The target is the bacterial cation transport regulator ChaB.

Target sequence: MSYQSNRELPESVRDRLSETAQHFYRVAFNSAIQWYGEETKAHQIAWSAVRNQAVSLNSAIVEVL

Starting antibody Fv, with heavy (HC) and light (LC) chains each numbered sequentially: VH: QVQLVQSGAEVKKPGSSVKVSCKASGGSISNDKLSWVRQAPGQGLEWMGWIIVSEDLTNYAQKFQGRVIITADESSNTAYMELNSLKSEDTAVYYCAKETPVTNEVTGKTTPGLITIWGQGTMVTVSS VL: DIVLTQTPLSLPVSLGDQASISCRSSQSVLPDDDFTYLHWYLQKPGQSPKLLIYKISNRFSGVPDRFSGSGSGTDFTLKISRVEAEDLGVYFCSQDVFFTSITFGAGTKLELK

Co-folded model of the target and the binder:
């Protein structure tokens, strides 16, 4: 299962992230679900990836964590 | 077998820019991360950033944020790294490198995101 | 930022010796963690780096079984049971945080005495 657009993301993700961060989240999630096969784990991995990006590169990717 | 072939060596003056190309053959660059890594003479490896070509999604190391631009052209199967405001410290060999998943032959377990394919490197020299 | 500290920076050996290279990370890597990974690369003189060991202890395809990786937490080791001439070069450890960043150690040069 994967997300083909930001609009398909859960409202809880969409409400907390900018469009750019949503794009990053979606791609990270789709990669994680392909390899690990568990939605709860893939969401956790995608959130961790977004959080680590904000720390490393650009706070504009992450609005609220 | 995928191969990454980079553009030729360049000599640049301080304050200018360089754009290095990385063309893939024998496979697409689209679905995995393609990274740029540099190595100053006699020094270690330094990751600069990656791109996911099909998503046009980039991520840059903090040191290079604002100076590096990584792009790609799917139609030519070529990635590019542009480094601006060059300084003598930017003298290095620049590598493109492709990430692939790797499956352990015994366990069947797949590890995503491993750099398994490297270009030959492009020497960029920045001098007066 | 993650910092990887390799020791020694230079490792002189005779052919047939056992060699051991250390990598210490400023950030923990757990064996069952699917988020962060610790890898080893070999760069022979005049060549691009090549993947040697991934996820602490897994040999990449074509890597001889004289190479082994181990470690947990922040401390990791690459061992070569019997050094051959083709093993000479610079060894880098690398820590990859899934879908974010990559860090390399400074390298350990394996060279003849």
């Amino acid at each position: 299962m994967s997300y083909q657009s930001n609009r398909e993301l859960p409202e809880s993700v969409r409400d907390r992230l900018s469009e750019t961060a949503q794009h990053f989240y979606r791609v990270a999630f789709n990669s994680a679900i392909q390899w690990y096969g568990e939605e709860t784990k893939a969401h956790q991995i995608a959130w961790s990836a977004v959080r680590n990006q904000a720390v490393s590169l650009n706070s504009a990717i992450v609005e609220v964590l | 077998q995928v191969q990454l072939v980079q553009s030729g060596a360049e000599v640049k003056k301080p304050g200018s820019s360089v754009k290095v190309s990385c063309k893939a053959s024998g496979g697409s660059i689209s679905n995995d991360k393609l990274s740029w890594v540099r190595q100053a003479p006699g020094q270690g490896l330094e990751w600069m950033g990656w791109i996911i070509v099909s998503e046009d999604l980039t991520n840059y190391a903090q040191k290079f944020q604002g100076r590096v631009i990584i792009t790609a052209d799917e139609s030519s199967n070529t990635a590019y790294m542009e480094l601006n405001s060059l300084k003598s410290e930017d003298t290095a060999v620049y590598y493109c490198a492709k990430e692939t998943p790797v499956t352990n032959e015994v366990t069947g377990k797949t590890t995503p995101g491993l750099i398994t394919i490297w270009g030959q490197g492009t020497m960029v020299t920045v001098s007066s | 930022d993650i910092v990887l500290t390799q020791t020694p920076l230079s490792l002189p050996v005779s052919l047939g010796d056992q060699a051991s290279i250390s990598c210490r990370s400023s950030q923990s890597v757990l064996p069952d963690d699917d988020f962060t990974y610790l890898h080893w690369y070999l760069q022979k003189p005049g060549q691009s780096p090549k993947l040697l060991i991934y996820k602490i202890s897994n040999r990449f395809s074509g890597v001889p079984d004289r190479f082994s990786g181990s470690g947990s937490g922040t401390d990791f080791t690459l061992k070569i049971s019997r050094v051959e001439a083709e093993d000479l070069g610079v060894y880098f450890c690398s820590q990859d945080v899934f879908f974010t960043s990559i860090t390399f150690g400074a390298g350990t040069k394996l060279e003849l005495k």

All structures and binding effects described here were computed, and none is an experimental finding.

## HC Glu55 to Asp

The first candidate changed HC Glu55 to Asp in CDR-H2, and predicted binding was weaker than for the starting design, which remained the baseline. The edit kept the negative charge on a shorter side chain. Neither antibody could be placed reliably on ChaB, so no contact accounted for the difference.

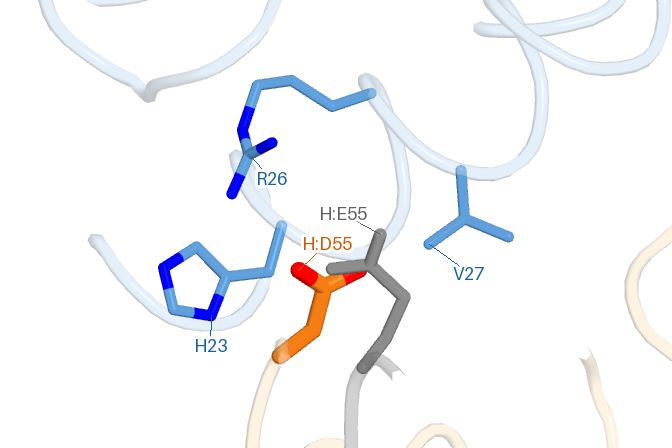
HC Glu55 to Asp near target His23, Arg26 and Val27, with the old side chain gray, the new one orange and target residues blue. These views use one predicted model apiece and draw its polar contacts as dashes; the text goes by what most predictions agree on, which may be fewer bonds.

## HC Leu57 to Gln

Changing HC Leu57 to Gln, in the same loop, was disfavored by the calculation. A polar amide replaced a hydrocarbon side chain, but with both poses uncertain, the cost could not be traced to any part of the target.

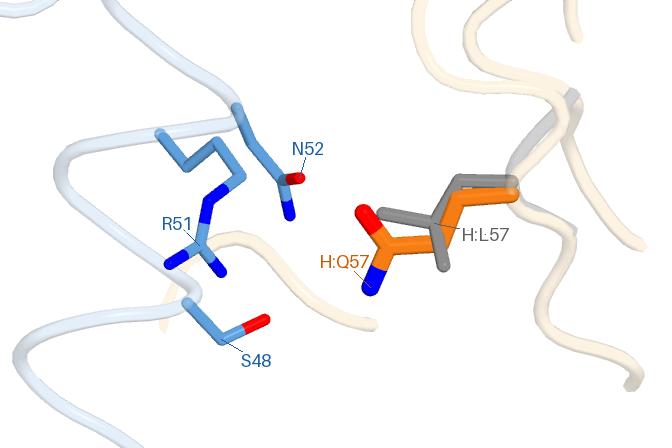
HC Leu57 to Gln near target Ser48, Arg51 and Asn52, with the old binder superposed on the new pose.

## LC Phe98 to Leu

With LC Phe98 changed to Leu in CDR-L3, predicted affinity stayed about level, and the baseline was kept. Leucine preserved hydrophobicity without the ring. The binding mode was still unresolved, so this said little about what the position would tolerate in a defined interface.

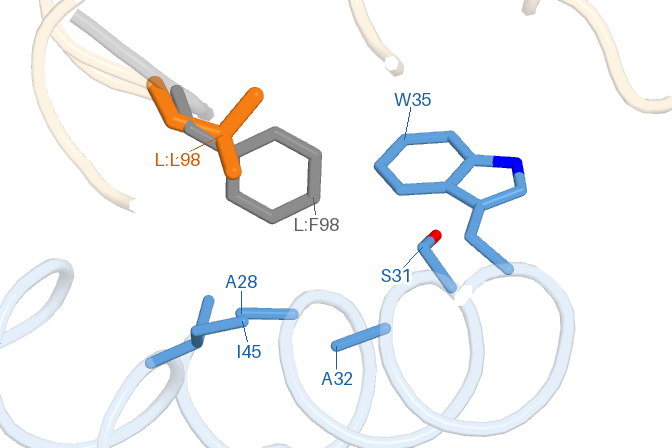
LC Phe98 to Leu beside target Ser31, Ala32, Trp35 and Ile45.

## LC Phe35 to Asp

Predicted affinity fell when LC Phe35, in CDR-L1, became Asp. Trading an aromatic ring for a small carboxylate may have removed useful hydrophobic surface, though neither model was dependable enough to show it. The edit was dropped.

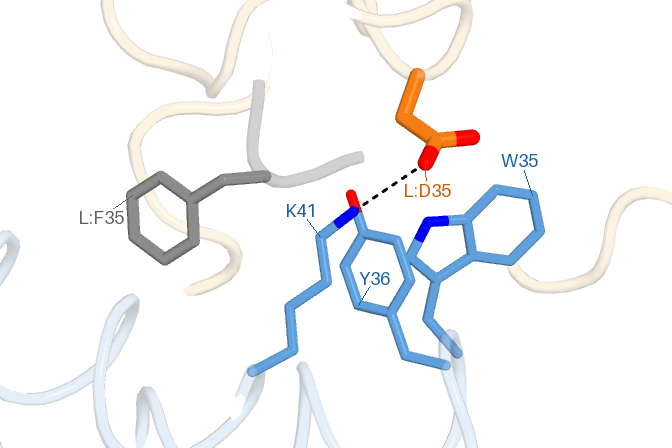
LC Phe35 to Asp near target Trp35, Tyr36 and Lys41, with the old binder superposed on the new pose.

## HC Glu55 to Leu

HC Glu55 to Leu also gave weaker predicted binding, again without a trustworthy pose. Glutamate had now outperformed both a shorter acid and an uncharged side chain, suggesting that reach and polarity both mattered. It stayed in the baseline.

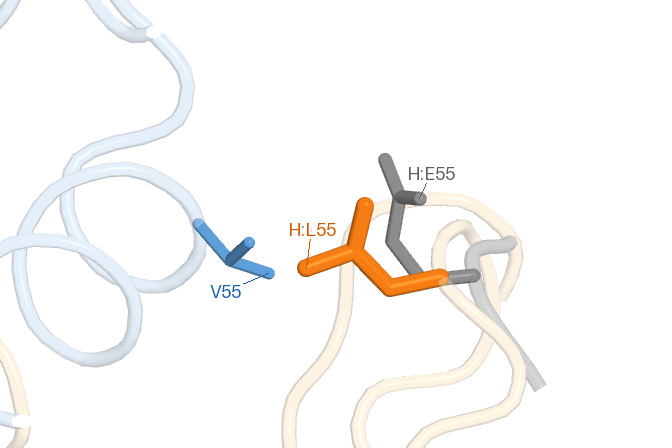
HC Glu55 to Leu near target Val55, with the old binder superposed on the new pose.

## LC Phe99 to Trp

This candidate changed LC Phe99 to Trp in CDR-L3, and predicted affinity rose sharply. A well-defined pose emerged, with the indole lying against target Phe24, Val27, Ala28 and Ser31 and hydrogen-bonding to that serine. Tryptophan offers a broader face than phenylalanine, plus an NH donor, and both probably suited this mostly nonpolar stretch of helix. The candidate became the baseline.

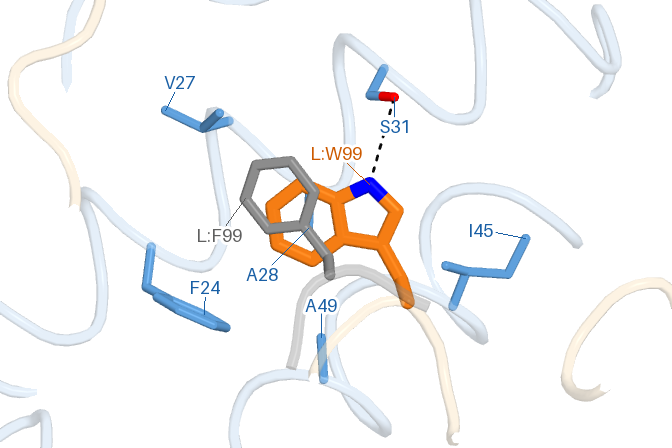
LC Phe99 to Trp with target Phe24, Val27, Ala28 and Ser31.

## HC Pro112 to Arg

HC Pro112 to Arg, in CDR-H3, made predicted binding much weaker and was discarded. The proline had rested against target Trp35 and Tyr36, whereas the arginine candidate had no reliable pose. A compact, rigid ring likely fitted those aromatics better than a long, flexible, charged chain.

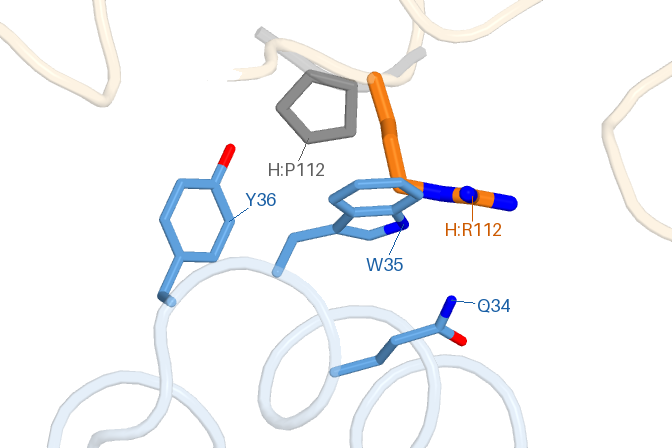
HC Pro112 to Arg near target Trp35 and Tyr36, with the candidate superposed on the baseline pose.

## LC Tyr37 to Leu

The calculation strongly disfavored LC Tyr37 to Leu in CDR-L1. The tyrosine had only grazed target Tyr36, yet without it the pose became uncertain. So light a contact hardly explained the loss; the ring may also have supported neighboring loops. Tyrosine was retained.

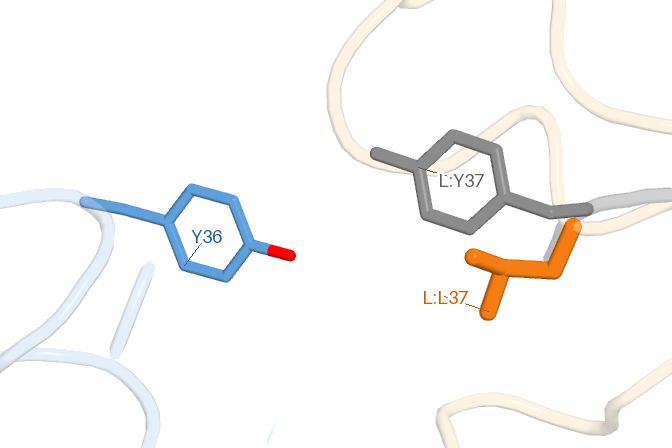
LC Tyr37 to Leu near target Tyr36, with the candidate superposed on the baseline pose.

## HC Gly113 to Pro

When HC Gly113 in CDR-H3 became Pro, the modelled interface improved. Glycine had made no consistent contact, while proline sat against target Trp35 and probably stiffened the loop as well.

The LC shifted too. Its Phe98 left target Ser48 and Asn52 for Ser31 and Ala32, and its Asp34 gained a backbone hydrogen bond to target Tyr36, while its Thr100 lost a bond to the backbone of target Ala49. The edit joined LC Trp99 in the baseline.

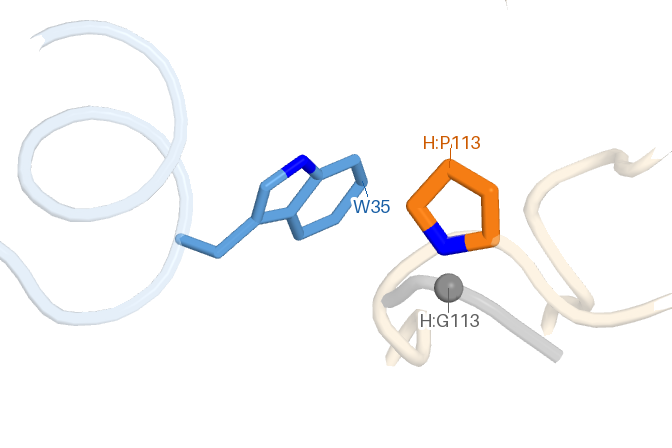
HC Gly113 to Pro beside target Trp35.

## LC Phe98 to Val

LC Phe98 to Val lowered predicted affinity steeply and was not kept. The phenyl ring had reached target Ser31, Ala32, Trp35, Tyr36 and Ile45; valine merely brushed Trp35. HC Gln65 also lost touch with target Ser56, and HC Pro101 with target Trp35. Valine was probably too short to fill the site. The longer leucine had been neutral, though in a design without a settled pose.

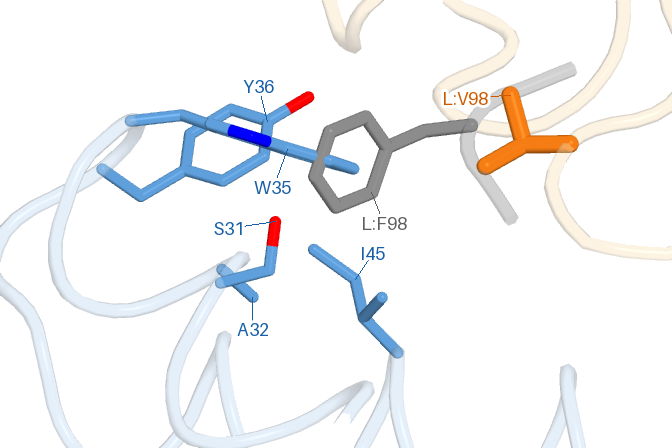
LC Phe98 to Val among target Ser31, Ala32, Trp35, Tyr36 and Ile45.

## LC Trp99 to Tyr

With LC Trp99 changed to Tyr, the modelled interface deteriorated badly, so tryptophan stayed. Tyrosine kept the hydrogen bond to target Ser31 and the packing around it, but no longer reached target Phe24. HC Asn59 and Gln65 lost packing against target Gln53 and Ser56, respectively, although LC Phe35 picked up target Ser48. Since phenylalanine had also done poorly, the larger indole seemed to matter more than the hydrogen bond alone.

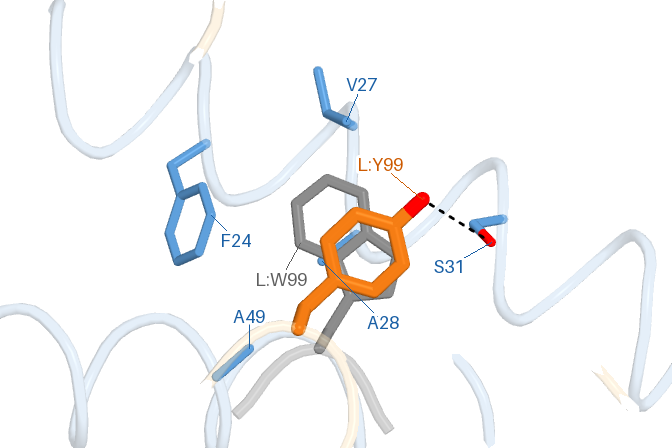
LC Trp99 to Tyr with target Phe24, Val27, Ala28 and Ser31.

## HC Asn59 to Arg

Predicted affinity was lower with HC Asn59 changed to Arg in CDR-H2, and the baseline stood. Asparagine had touched target Phe24 and Gln53, hydrogen-bonding to the latter. Arginine kept a bond to Gln53 and added others to the backbone of target Ala49 and Asn52, but gave up Phe24. The extra bonds apparently did not repay the lost packing and the cost of confining a long, charged side chain.

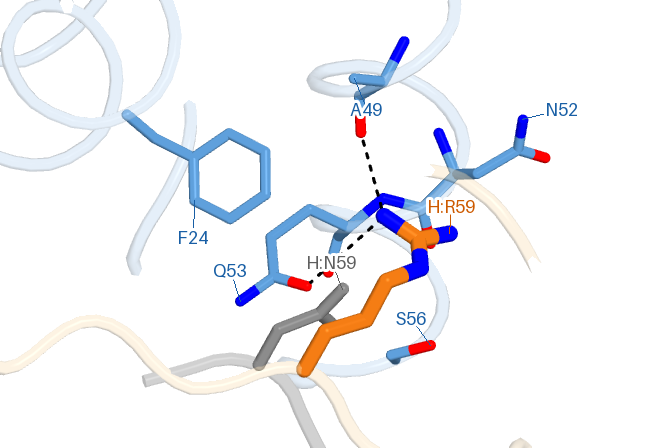
HC Asn59 to Arg with target Phe24, Ala49, Asn52 and Gln53.

## HC Leu57 to His

HC Leu57 to His caused a large drop in predicted affinity and was set aside. Leucine had nestled against target His23, Phe24 and Val27, while the histidine candidate could not be positioned with confidence. Together with the earlier glutamine result, this suggested that the patch preferred a nonpolar partner.

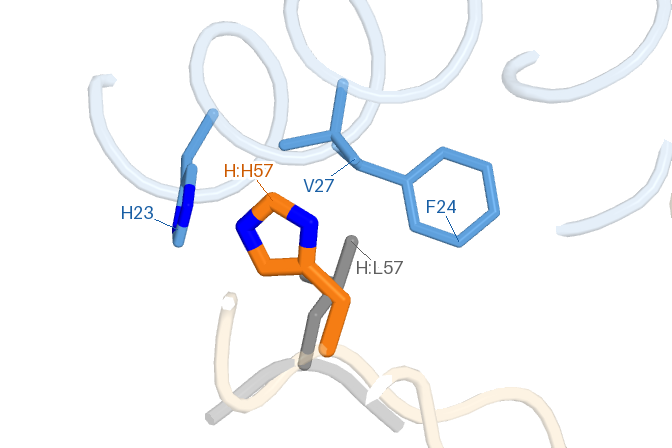
HC Leu57 to His near target His23, Phe24 and Val27, with the candidate superposed on the baseline pose.

## LC Phe35 to Ile

LC Phe35 to Ile gave stronger predicted binding. Both side chains contacted target Tyr36 and Ile45, and the one addition was a backbone hydrogen bond from LC Thr100 to target Asn52. The smaller isoleucine may have let the LC settle more comfortably while keeping the hydrophobic character that aspartate lacked. This candidate became the baseline.

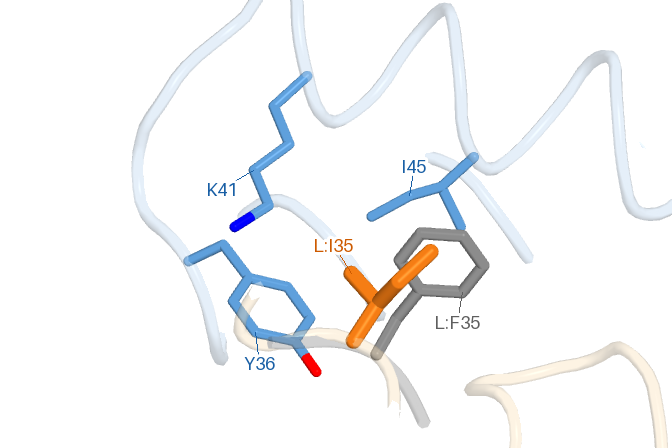
LC Phe35 to Ile beside target Tyr36, Lys41 and Ile45.

## HC Pro112 to Leu

Changing HC Pro112 to Leu was heavily disfavored by the calculation. Proline had lain against target Trp35, but leucine met Tyr36 instead. Despite some new LC contacts, HC Asn59 lost target Phe24, LC Ile35 lost target Tyr36, and LC Phe98 lost target Ser31. As arginine had also fared badly, proline's shape and backbone restraint looked more important than hydrophobicity alone, and it was kept.

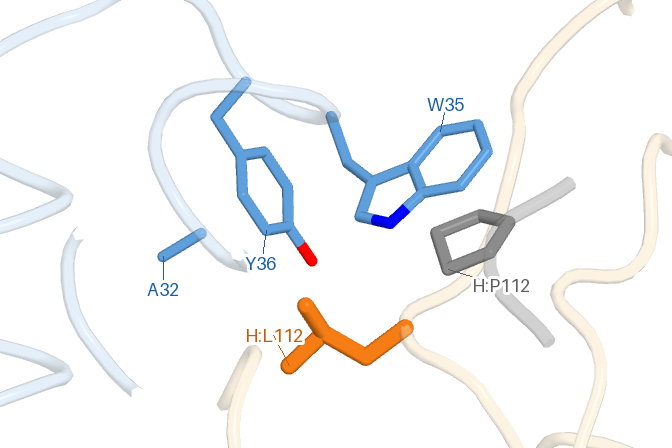
HC Pro112 to Leu with target Ala32, Trp35 and Tyr36.

## LC Thr100 to Glu

LC Thr100 to Glu, in CDR-L3, left predicted binding essentially unchanged, and the baseline kept threonine. Both residues touched target Asn52 and bonded to it through their own backbone. Glutamate added packing and a hydrogen bond with target Ser48, perhaps offset by the cost of stripping water from its carboxylate.

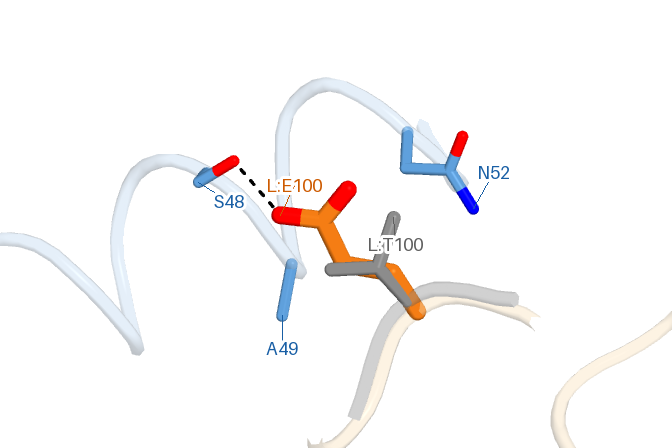
LC Thr100 to Glu near target Ser48, Ala49 and Asn52.

## The overall best design

The best design carried three edits: LC Phe99 to Trp, HC Gly113 to Pro and LC Phe35 to Ile. Its predicted binding was far stronger than that of the starting antibody, and its modelled pose was well defined.

Final sequence: VH: QVQLVQSGAEVKKPGSSVKVSCKASGGSISNDKLSWVRQAPGQGLEWMGWIIVSEDLTNYAQKFQGRVIITADESSNTAYMELNSLKSEDTAVYYCAKETPVTNEVTGKTTPPLITIWGQGTMVTVSS VL: DIVLTQTPLSLPVSLGDQASISCRSSQSVLPDDDITYLHWYLQKPGQSPKLLIYKISNRFSGVPDRFSGSGSGTDFTLKISRVEAEDLGVYFCSQDVFWTSITFGAGTKLELK

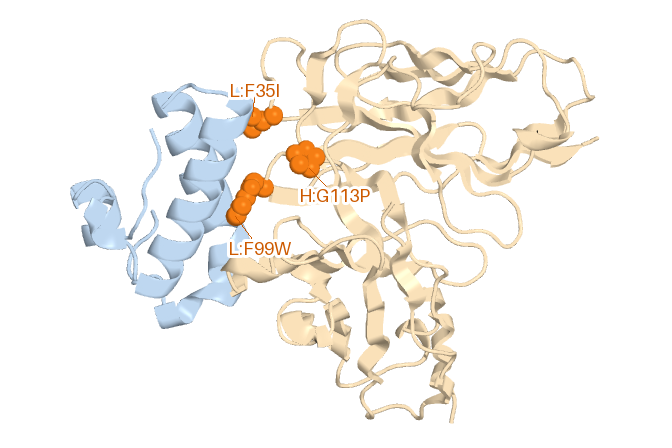
The final complex, with the target pale blue, the binder pale orange and side chains that differ from the start as orange spheres.

## What ChaB wants from a binder

The predictions favored closely fitted, largely nonpolar side chains against ChaB's helices. The patch from target His23 to Ser31 was best covered by tryptophan at LC 99 and leucine at HC 57, with HC Glu55 hydrogen-bonding to His23. Target Trp35 was surrounded by HC Pro101, Thr110, Pro112 and Pro113, with proline preferred at the last two. Toward target Tyr36 and Ile45, the models favored a bulky hydrophobe such as phenylalanine at LC 98, isoleucine at LC 35 and tyrosine at LC 37.

Polar contacts completed the modelled interface: HC Asn59 and the HC Tyr60 backbone with target Gln53, HC Gln65 with target Ser56, and the LC 100 backbone with target Asn52. LC 100 accepted either threonine or glutamate.

The calculations argued against smaller rings at LC 99, valine at LC 98, leucine at LC 37, polar residues at HC 57 or LC 35, and replacing HC Glu55 or Pro112. Extra hydrogen bonds alone, as at HC 59 and LC 100, brought no predicted gain.